Fitting a nanobody to molybdopterin-guanine dinucleotide biosynthesis protein B

How do you grip a surface where greasy side chains lie among polar and charged ones? Burying the first kind pays, while stripping water from the others costs something unless they find new partners. That is the problem at this site on molybdopterin-guanine dinucleotide biosynthesis protein B from Salipaludibacillus. Every structure and binding verdict here comes from computation, not experiment.

Our target is: MKIHQIVGYTNSGKTTIISTIIRALSLEDLKVATIKHHGHEDPLVKESEEKDSVKHRNAGAVGTLVANENEFNWIVHHEGQFLLEDYVRMYQALPLDLLLIEGYKKEAYMKTVILRSEKDLELLHKAKNITAVICWDKDCMIRLKRSRTLPLFHVENLEEYVQWFKEQVIKGGEYE

Our starting nanobody is: EVQLVESGGGLVQAGGSLRLSCVASGIDVSDGWLAWYRQPPGNERDWVATILYDNTALADSVKGRFTVSRDNAKNTLYLQMNSLEPEDTATYYCWDLQNLIWGQGTLVTVSS

Here is the predicted structure of the unmutated complex.
């Protein structure tokens, strides 16, 4: 299982980049899963819940798992006890080709960083194991070319980024 | 069903202005990754501009002359084109990256 983070500040395009990668890899029958950090201000959105599992949680259960033959829904109230590594470990039970992680800037998995403008450049100093950068601002990308040797992509060239991702992250990496 | 419909093209003199519109249905432009492309006569499609939320990017050839924006209430993407040049003559297309949908295009002709 390959693991890759997509990081950037709010509204930088993380979700769209993740969706683009998923679509491209799913066309090749690769199995992709995701982890996302949801902002602390909003509760998690729940569309529909199995009636008896709600009763279990209302009675004080810290977790419920409802399953059928094809899928399951697992809800856990853990009060901040879990780290990103715990969520990654949970996915290791599945036969996955790729785990995409949206956010978790300070974590040490291989990552792509999305920069909106020069204001976001500090993120390159905070993030570890940066393997590619996607830039909205072409002048910012030109500046980075002078000081860094990693792959750089402008938002006009996202097809090139996806092809790079397939070749270097999926096929070329020994990270698992 | 997702659809993008461009309008606002036409014939304009060099130095003039046009505003193109791309009306979307079946998607919400407020959080869409949307772009403008253009295809000059006999040539391939060229990227012009991209927008996502408050982030915009423009091709070097149109920087300072073109602006991309949206009106969420009308579910519409705009391209404001100022200081038009004959080389801006093209069919202009709206593009939605997430759904991989093109509009049908609107022709802009800039006379010298």

Numbering runs sequentially along each chain, with no antibody scheme. Each mutant carries one swap in the nanobody and is compared with the parent sequence, the best design so far.

We begin with serine in place of Trp33, in CDR1, whose rings rest against the target's Gly13, Thr16, Ile17, Trp136, Val155 and Leu158. Here the swap sharply lowers predicted binding. No reliable pose emerges, probably because serine is too small to span that largely nonpolar patch.

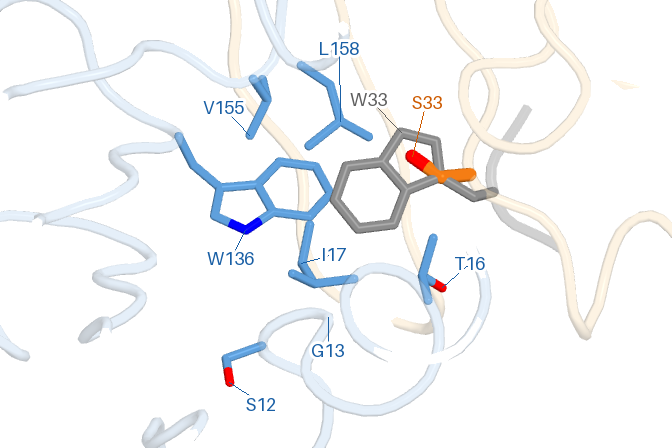
Serine in place of Trp33 near target Gly13, Thr16, Ile17, Trp136, Val155 and Leu158, with the old side chain gray, the new one orange and target residues blue. Here and below, any dashes link polar atoms that lie close in one sampled model; only those that persist from model to model count as bonds in the text.

Next, glycine in place of Tyr53, a CDR2 residue lying against the target's Asn11. This is likely a setback for predicted binding. The mutant's placement is uncertain; presumably, removing the side chain forfeits that contact.

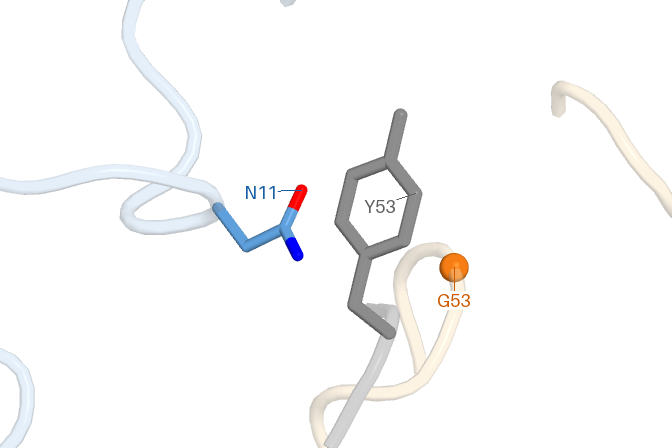
Glycine in place of Tyr53, with target Asn11.

Now try asparagine in place of Tyr53, facing the same Asn11. What this mutant does to predicted binding is reduce it greatly. It has no dependable pose, which suggests that a small amide cannot stand in for the ring.

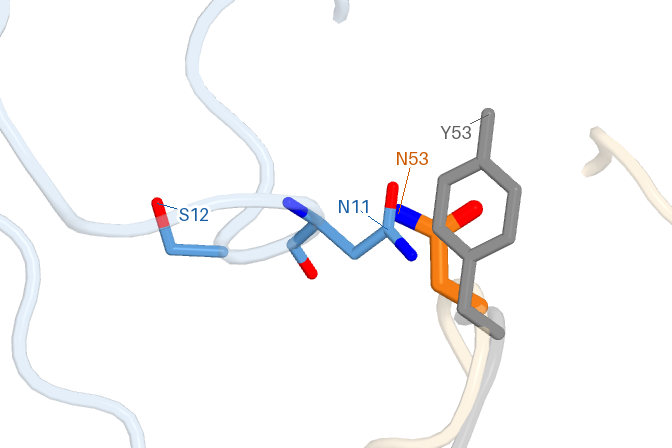
Asparagine in place of Tyr53, laid onto the parent's pose, with target Asn11 and Ser12.

In CDR3, we have valine in place of Gln98, which touches the target's Thr16 and makes a backbone hydrogen bond with its Arg23. Relative to the parent sequence, the swap weakens the predicted association. The pose is unresolved, but valine may lack the reach and polarity for this helical surface.

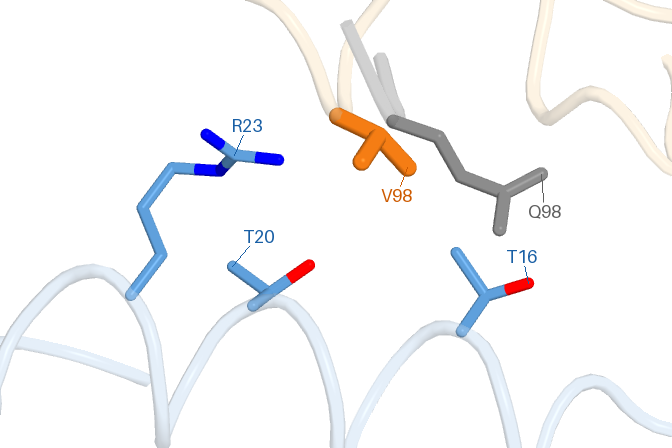
Valine in place of Gln98, with target Thr16, Thr20 and Arg23.

Consider leucine in place of Ala57, a CDR2 residue that only grazes the target's Trp136, His154 and Val155. As for this swap, the binder is predicted to end up binding much worse. We get no trustworthy pose; perhaps the gap is too narrow for leucine.

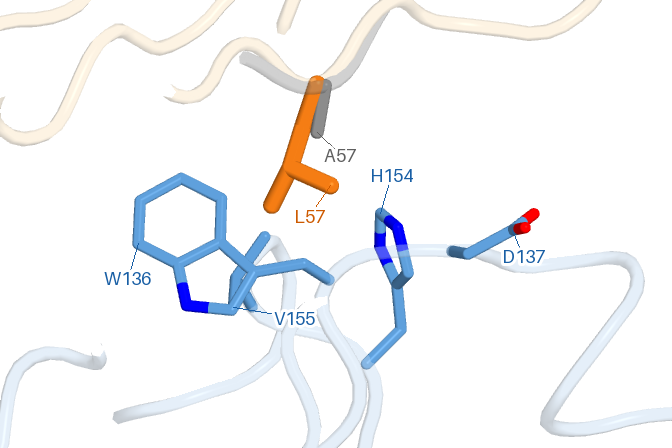
Leucine in place of Ala57, laid onto the parent's pose, with target Trp136, His154 and Val155.

Nearby comes isoleucine in place of Thr50, which leans on the target's Trp136. With isoleucine there, the target is predicted to be engaged less well. No clear pose results. Isoleucine keeps threonine's branching, so the extra bulk or the missing hydroxyl may be responsible.

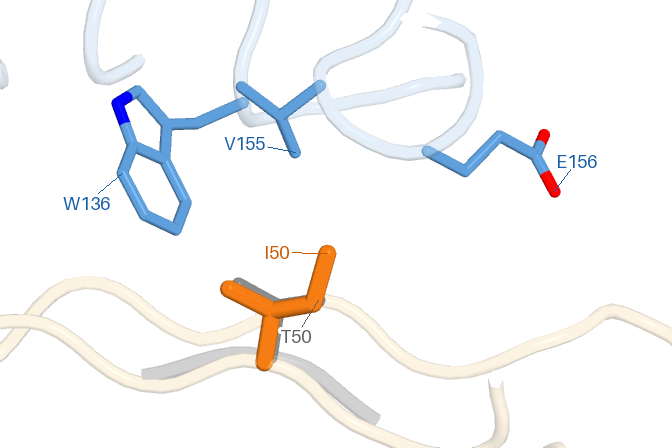
Isoleucine in place of Thr50, with target Trp136, Val155 and Glu156.

Back opposite the target's Asn11, we put isoleucine in place of Tyr53. Here the swap lowers predicted binding steeply. The pose is uncertain, and greasiness alone seems a poor substitute for a flat ring.

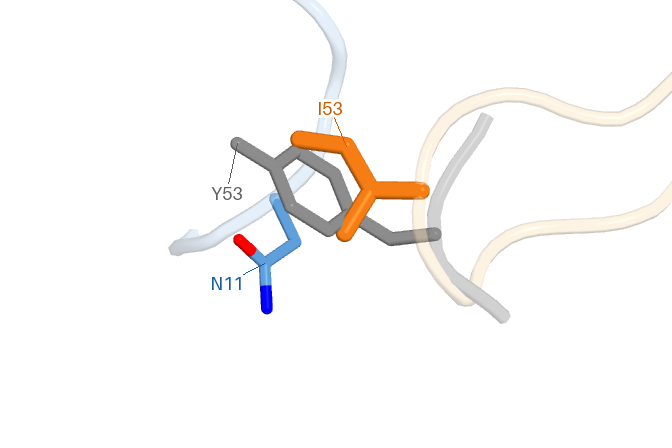
Isoleucine in place of Tyr53, with target Asn11.

Then comes leucine in place of Thr50, against the target's Trp136. Leucine is likely a setback for predicted binding, and it yields no settled pose. Moving the branch point does not rescue a larger hydrocarbon, so this position appears to prefer something small or polar.

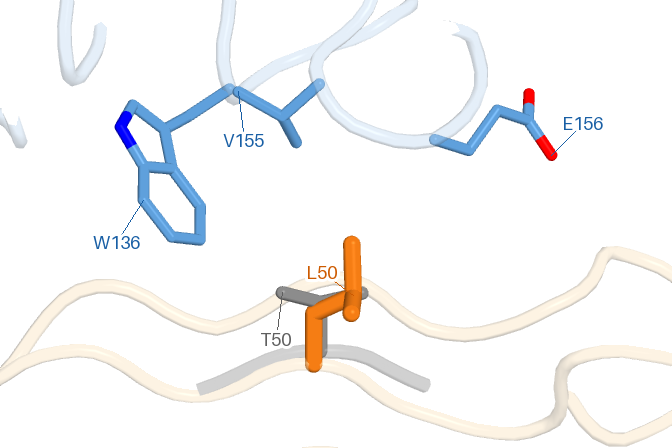
Leucine in place of Thr50, with target Trp136, Val155 and Glu156.

What about asparagine in place of Trp33, over the target patch around Ile17 and Leu158? What it does to predicted binding is cut it drastically. No convincing pose appears. Like serine, asparagine is probably too short and polar to cover this surface.

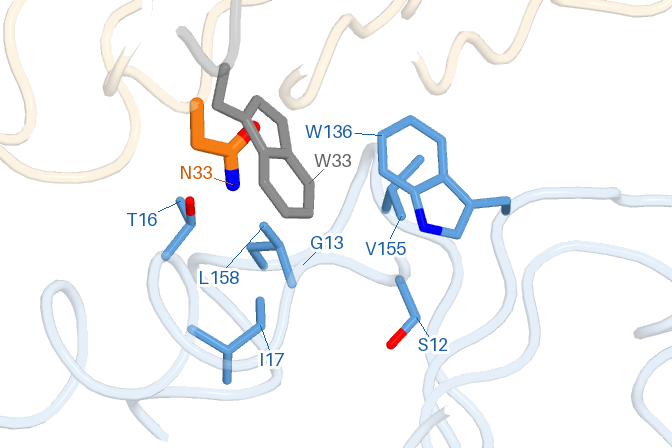
Asparagine in place of Trp33, with target Gly13, Thr16, Ile17, Trp136, Val155 and Leu158.

Now take tyrosine in place of Leu100, in CDR3, which rests on the target's Arg23. Relative to the parent sequence, the swap strengthens the predicted association. Tyrosine keeps that contact, while the binder's Gln98 trades simple packing on Thr16 for hydrogen bonds to the target's Thr16 and Ser19. An aromatic face can pair well with arginine's flat, positive end, which may contribute. This mutant becomes the parent sequence.

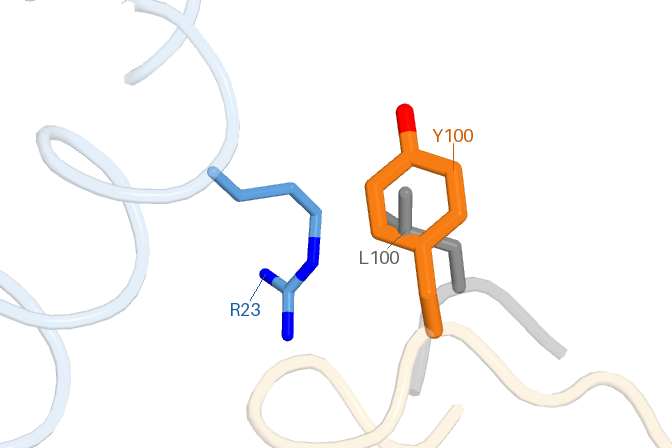
Tyrosine in place of Leu100, with target Arg23.

On this background we revisit asparagine in place of Tyr53, by the target's Asn11. As for this mutant, it is expected to bind far worse. Again it cannot be placed reliably, so Tyr100 apparently does not make up for the lost ring.

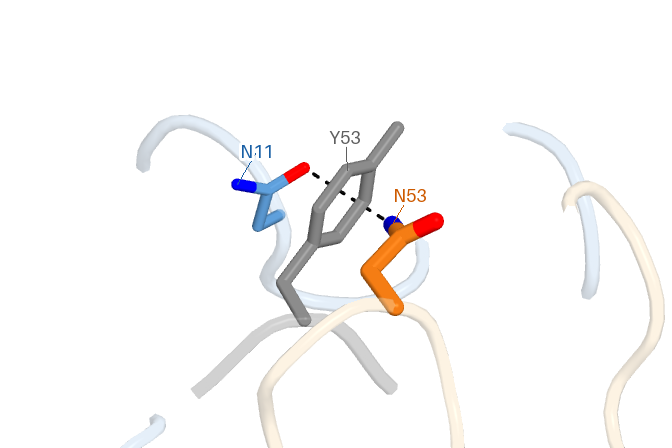
Asparagine in place of Tyr53, with target Asn11.

Next is phenylalanine in place of Leu97, a CDR3 residue touching the target's Thr16. With phenylalanine there, the target is engaged far worse in the prediction. The ring contacts the target's Leu158 instead, and the binder's Gln98 packs against Thr16 but loses its hydrogen bond to Ser19. The larger side chain may push the loop out of position.

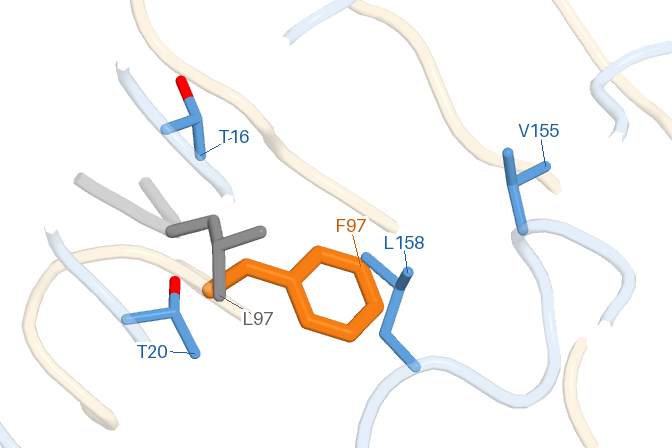
Phenylalanine in place of Leu97, with target Thr16, Thr20, Val155 and Leu158.

We turn to arginine in place of Tyr53, beside the target's Asn11. Here the swap lowers predicted binding heavily and leaves the pose in doubt. Length and hydrogen bonding seem not to replace the ring, although the contacts do not explain why glycine costs less than the other replacements.

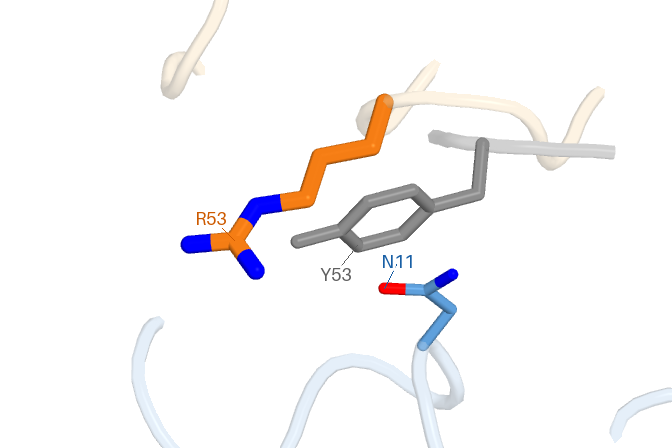
Arginine in place of Tyr53, with target Asn11.

Now phenylalanine in place of Trp33, on its broad patch of target. This is likely a setback for predicted binding, though a milder one than serine or asparagine gave on the earlier parent. Phenylalanine still meets the target's Gly13, Thr16, Trp136 and Leu158 but loses Ile17 and Val155. One ring seems to cover only part of what two can.

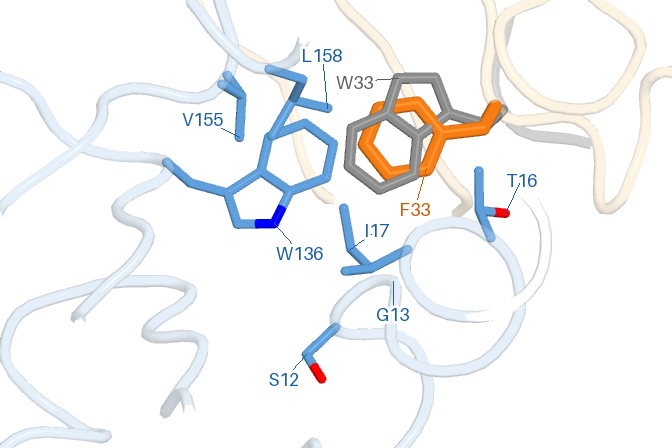
Phenylalanine in place of Trp33, with target Gly13, Thr16, Ile17, Trp136, Val155 and Leu158.

In CDR2, consider valine in place of Thr56, which just brushes the target's Trp136. What this mutant does to predicted binding is improve it. Valine's contact is equally faint, so the interface offers no explanation; exchanging a hydroxyl for a methyl might favor the local backbone shape. We carry Val56 forward with Tyr100.

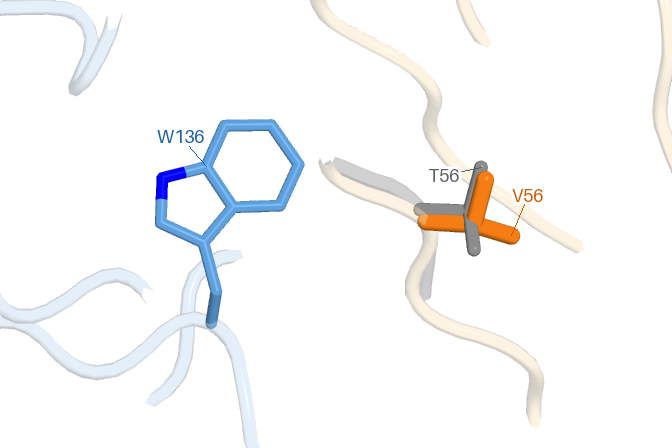
Valine in place of Thr56, with target Trp136.

Then we have isoleucine in place of Leu52, which also sits on the target's Trp136. Relative to the parent sequence, this greatly weakens the predicted association, and no firm pose is found. The two residues are isomers, so shape is the likely cause: isoleucine branches right beside the backbone.

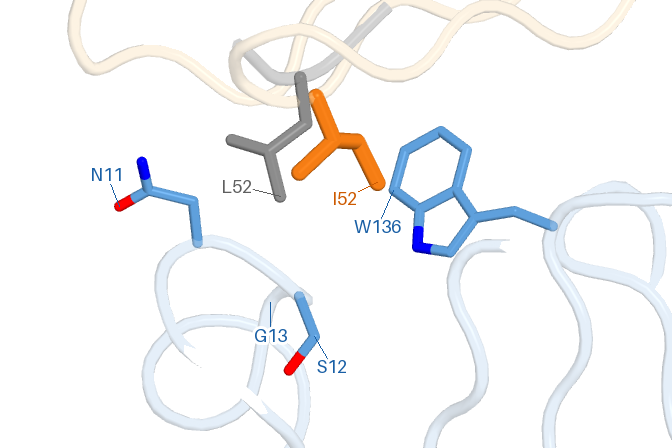
Isoleucine in place of Leu52, laid onto the parent's pose, with target Asn11, Ser12, Gly13 and Trp136.

Take serine in place of Gly32, a CDR1 residue with no lasting target contact. As for this swap, the binder is predicted to end up binding better. Serine makes no steady contact either, and the binder's Gln98 loses its hydrogen bond to the target's Thr16, so contacts do not account for the gain. Serine may stiffen the loop beside Trp33. It joins the parent sequence.

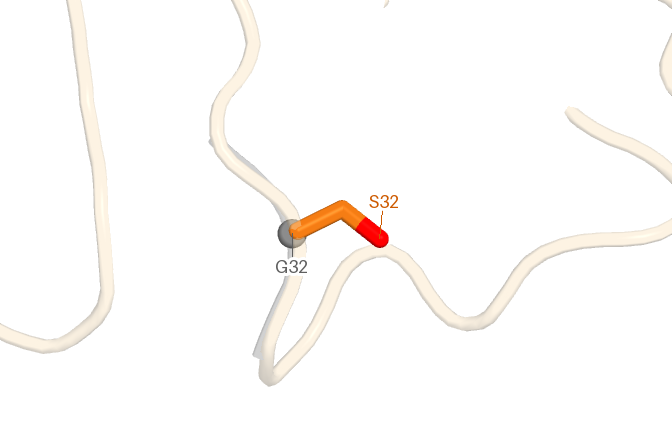
Serine in place of Gly32, with no target residue close enough to draw.

Now glutamate in place of Tyr100, against the target's Arg23. With glutamate there, the target is predicted to be engaged less well, and tyrosine stays. Glutamate touches Arg23 without forming a salt bridge. A broad ring may suit this arginine better than an opposite charge, and the target's nearby Glu159 could repel an acid.

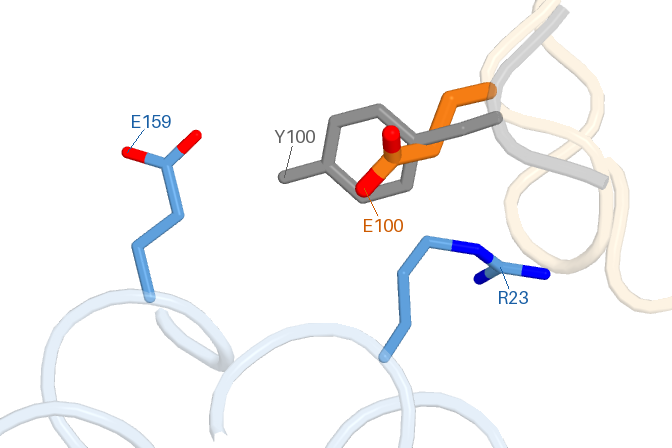
Glutamate in place of Tyr100, with target Arg23 and Glu159.

The best design therefore carries Ser32, Val56 and Tyr100, and is predicted to bind far better than the start, with a confidently modelled interface.

Its sequence is: EVQLVESGGGLVQAGGSLRLSCVASGIDVSDSWLAWYRQPPGNERDWVATILYDNVALADSVKGRFTVSRDNAKNTLYLQMNSLEPEDTATYYCWDLQNYIWGQGTLVTVSS

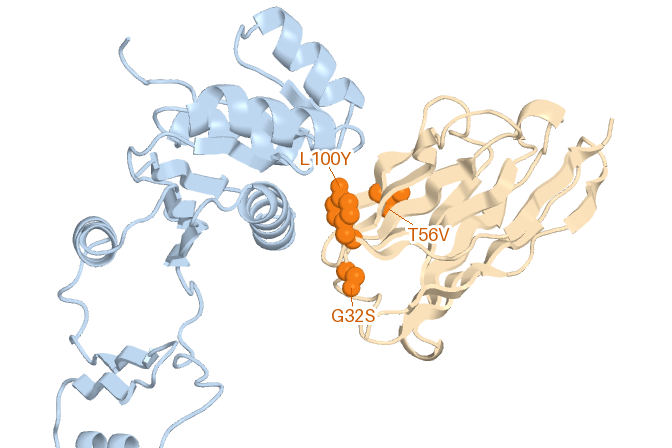
The final complex, with the target pale blue, the binder pale orange and the side chains that differ from the start as orange spheres.

So what does this target want? The predictions favor a large aromatic at binder position 33, with tryptophan covering the patch around target Ile17, Val155 and Leu158. They favor threonine at 50 and leucine at 52 against target Trp136, and tyrosines at 53 and 100 against target Asn11 and Arg23. Along that arginine's helix, the binder's Leu97 meets Thr16 and its polar Gln98 hydrogen-bonds to Ser19. Serine at 32 and valine at 56 help with little or no direct contact.

Other modelled contacts go untested by swaps. The binder's Trp47 lies against target His154 and Glu156, its Asn55 hydrogen-bonds to the Asn11 backbone, its Asp60 forms a salt bridge with Lys138, and its Asn99 makes a backbone hydrogen bond with Arg23.

The predictions argue against shrinking Trp33, giving up the ring at 53, adding bulk at 50, 57 or 97, branching close to the backbone at 52 or 98, and placing an acid at 100.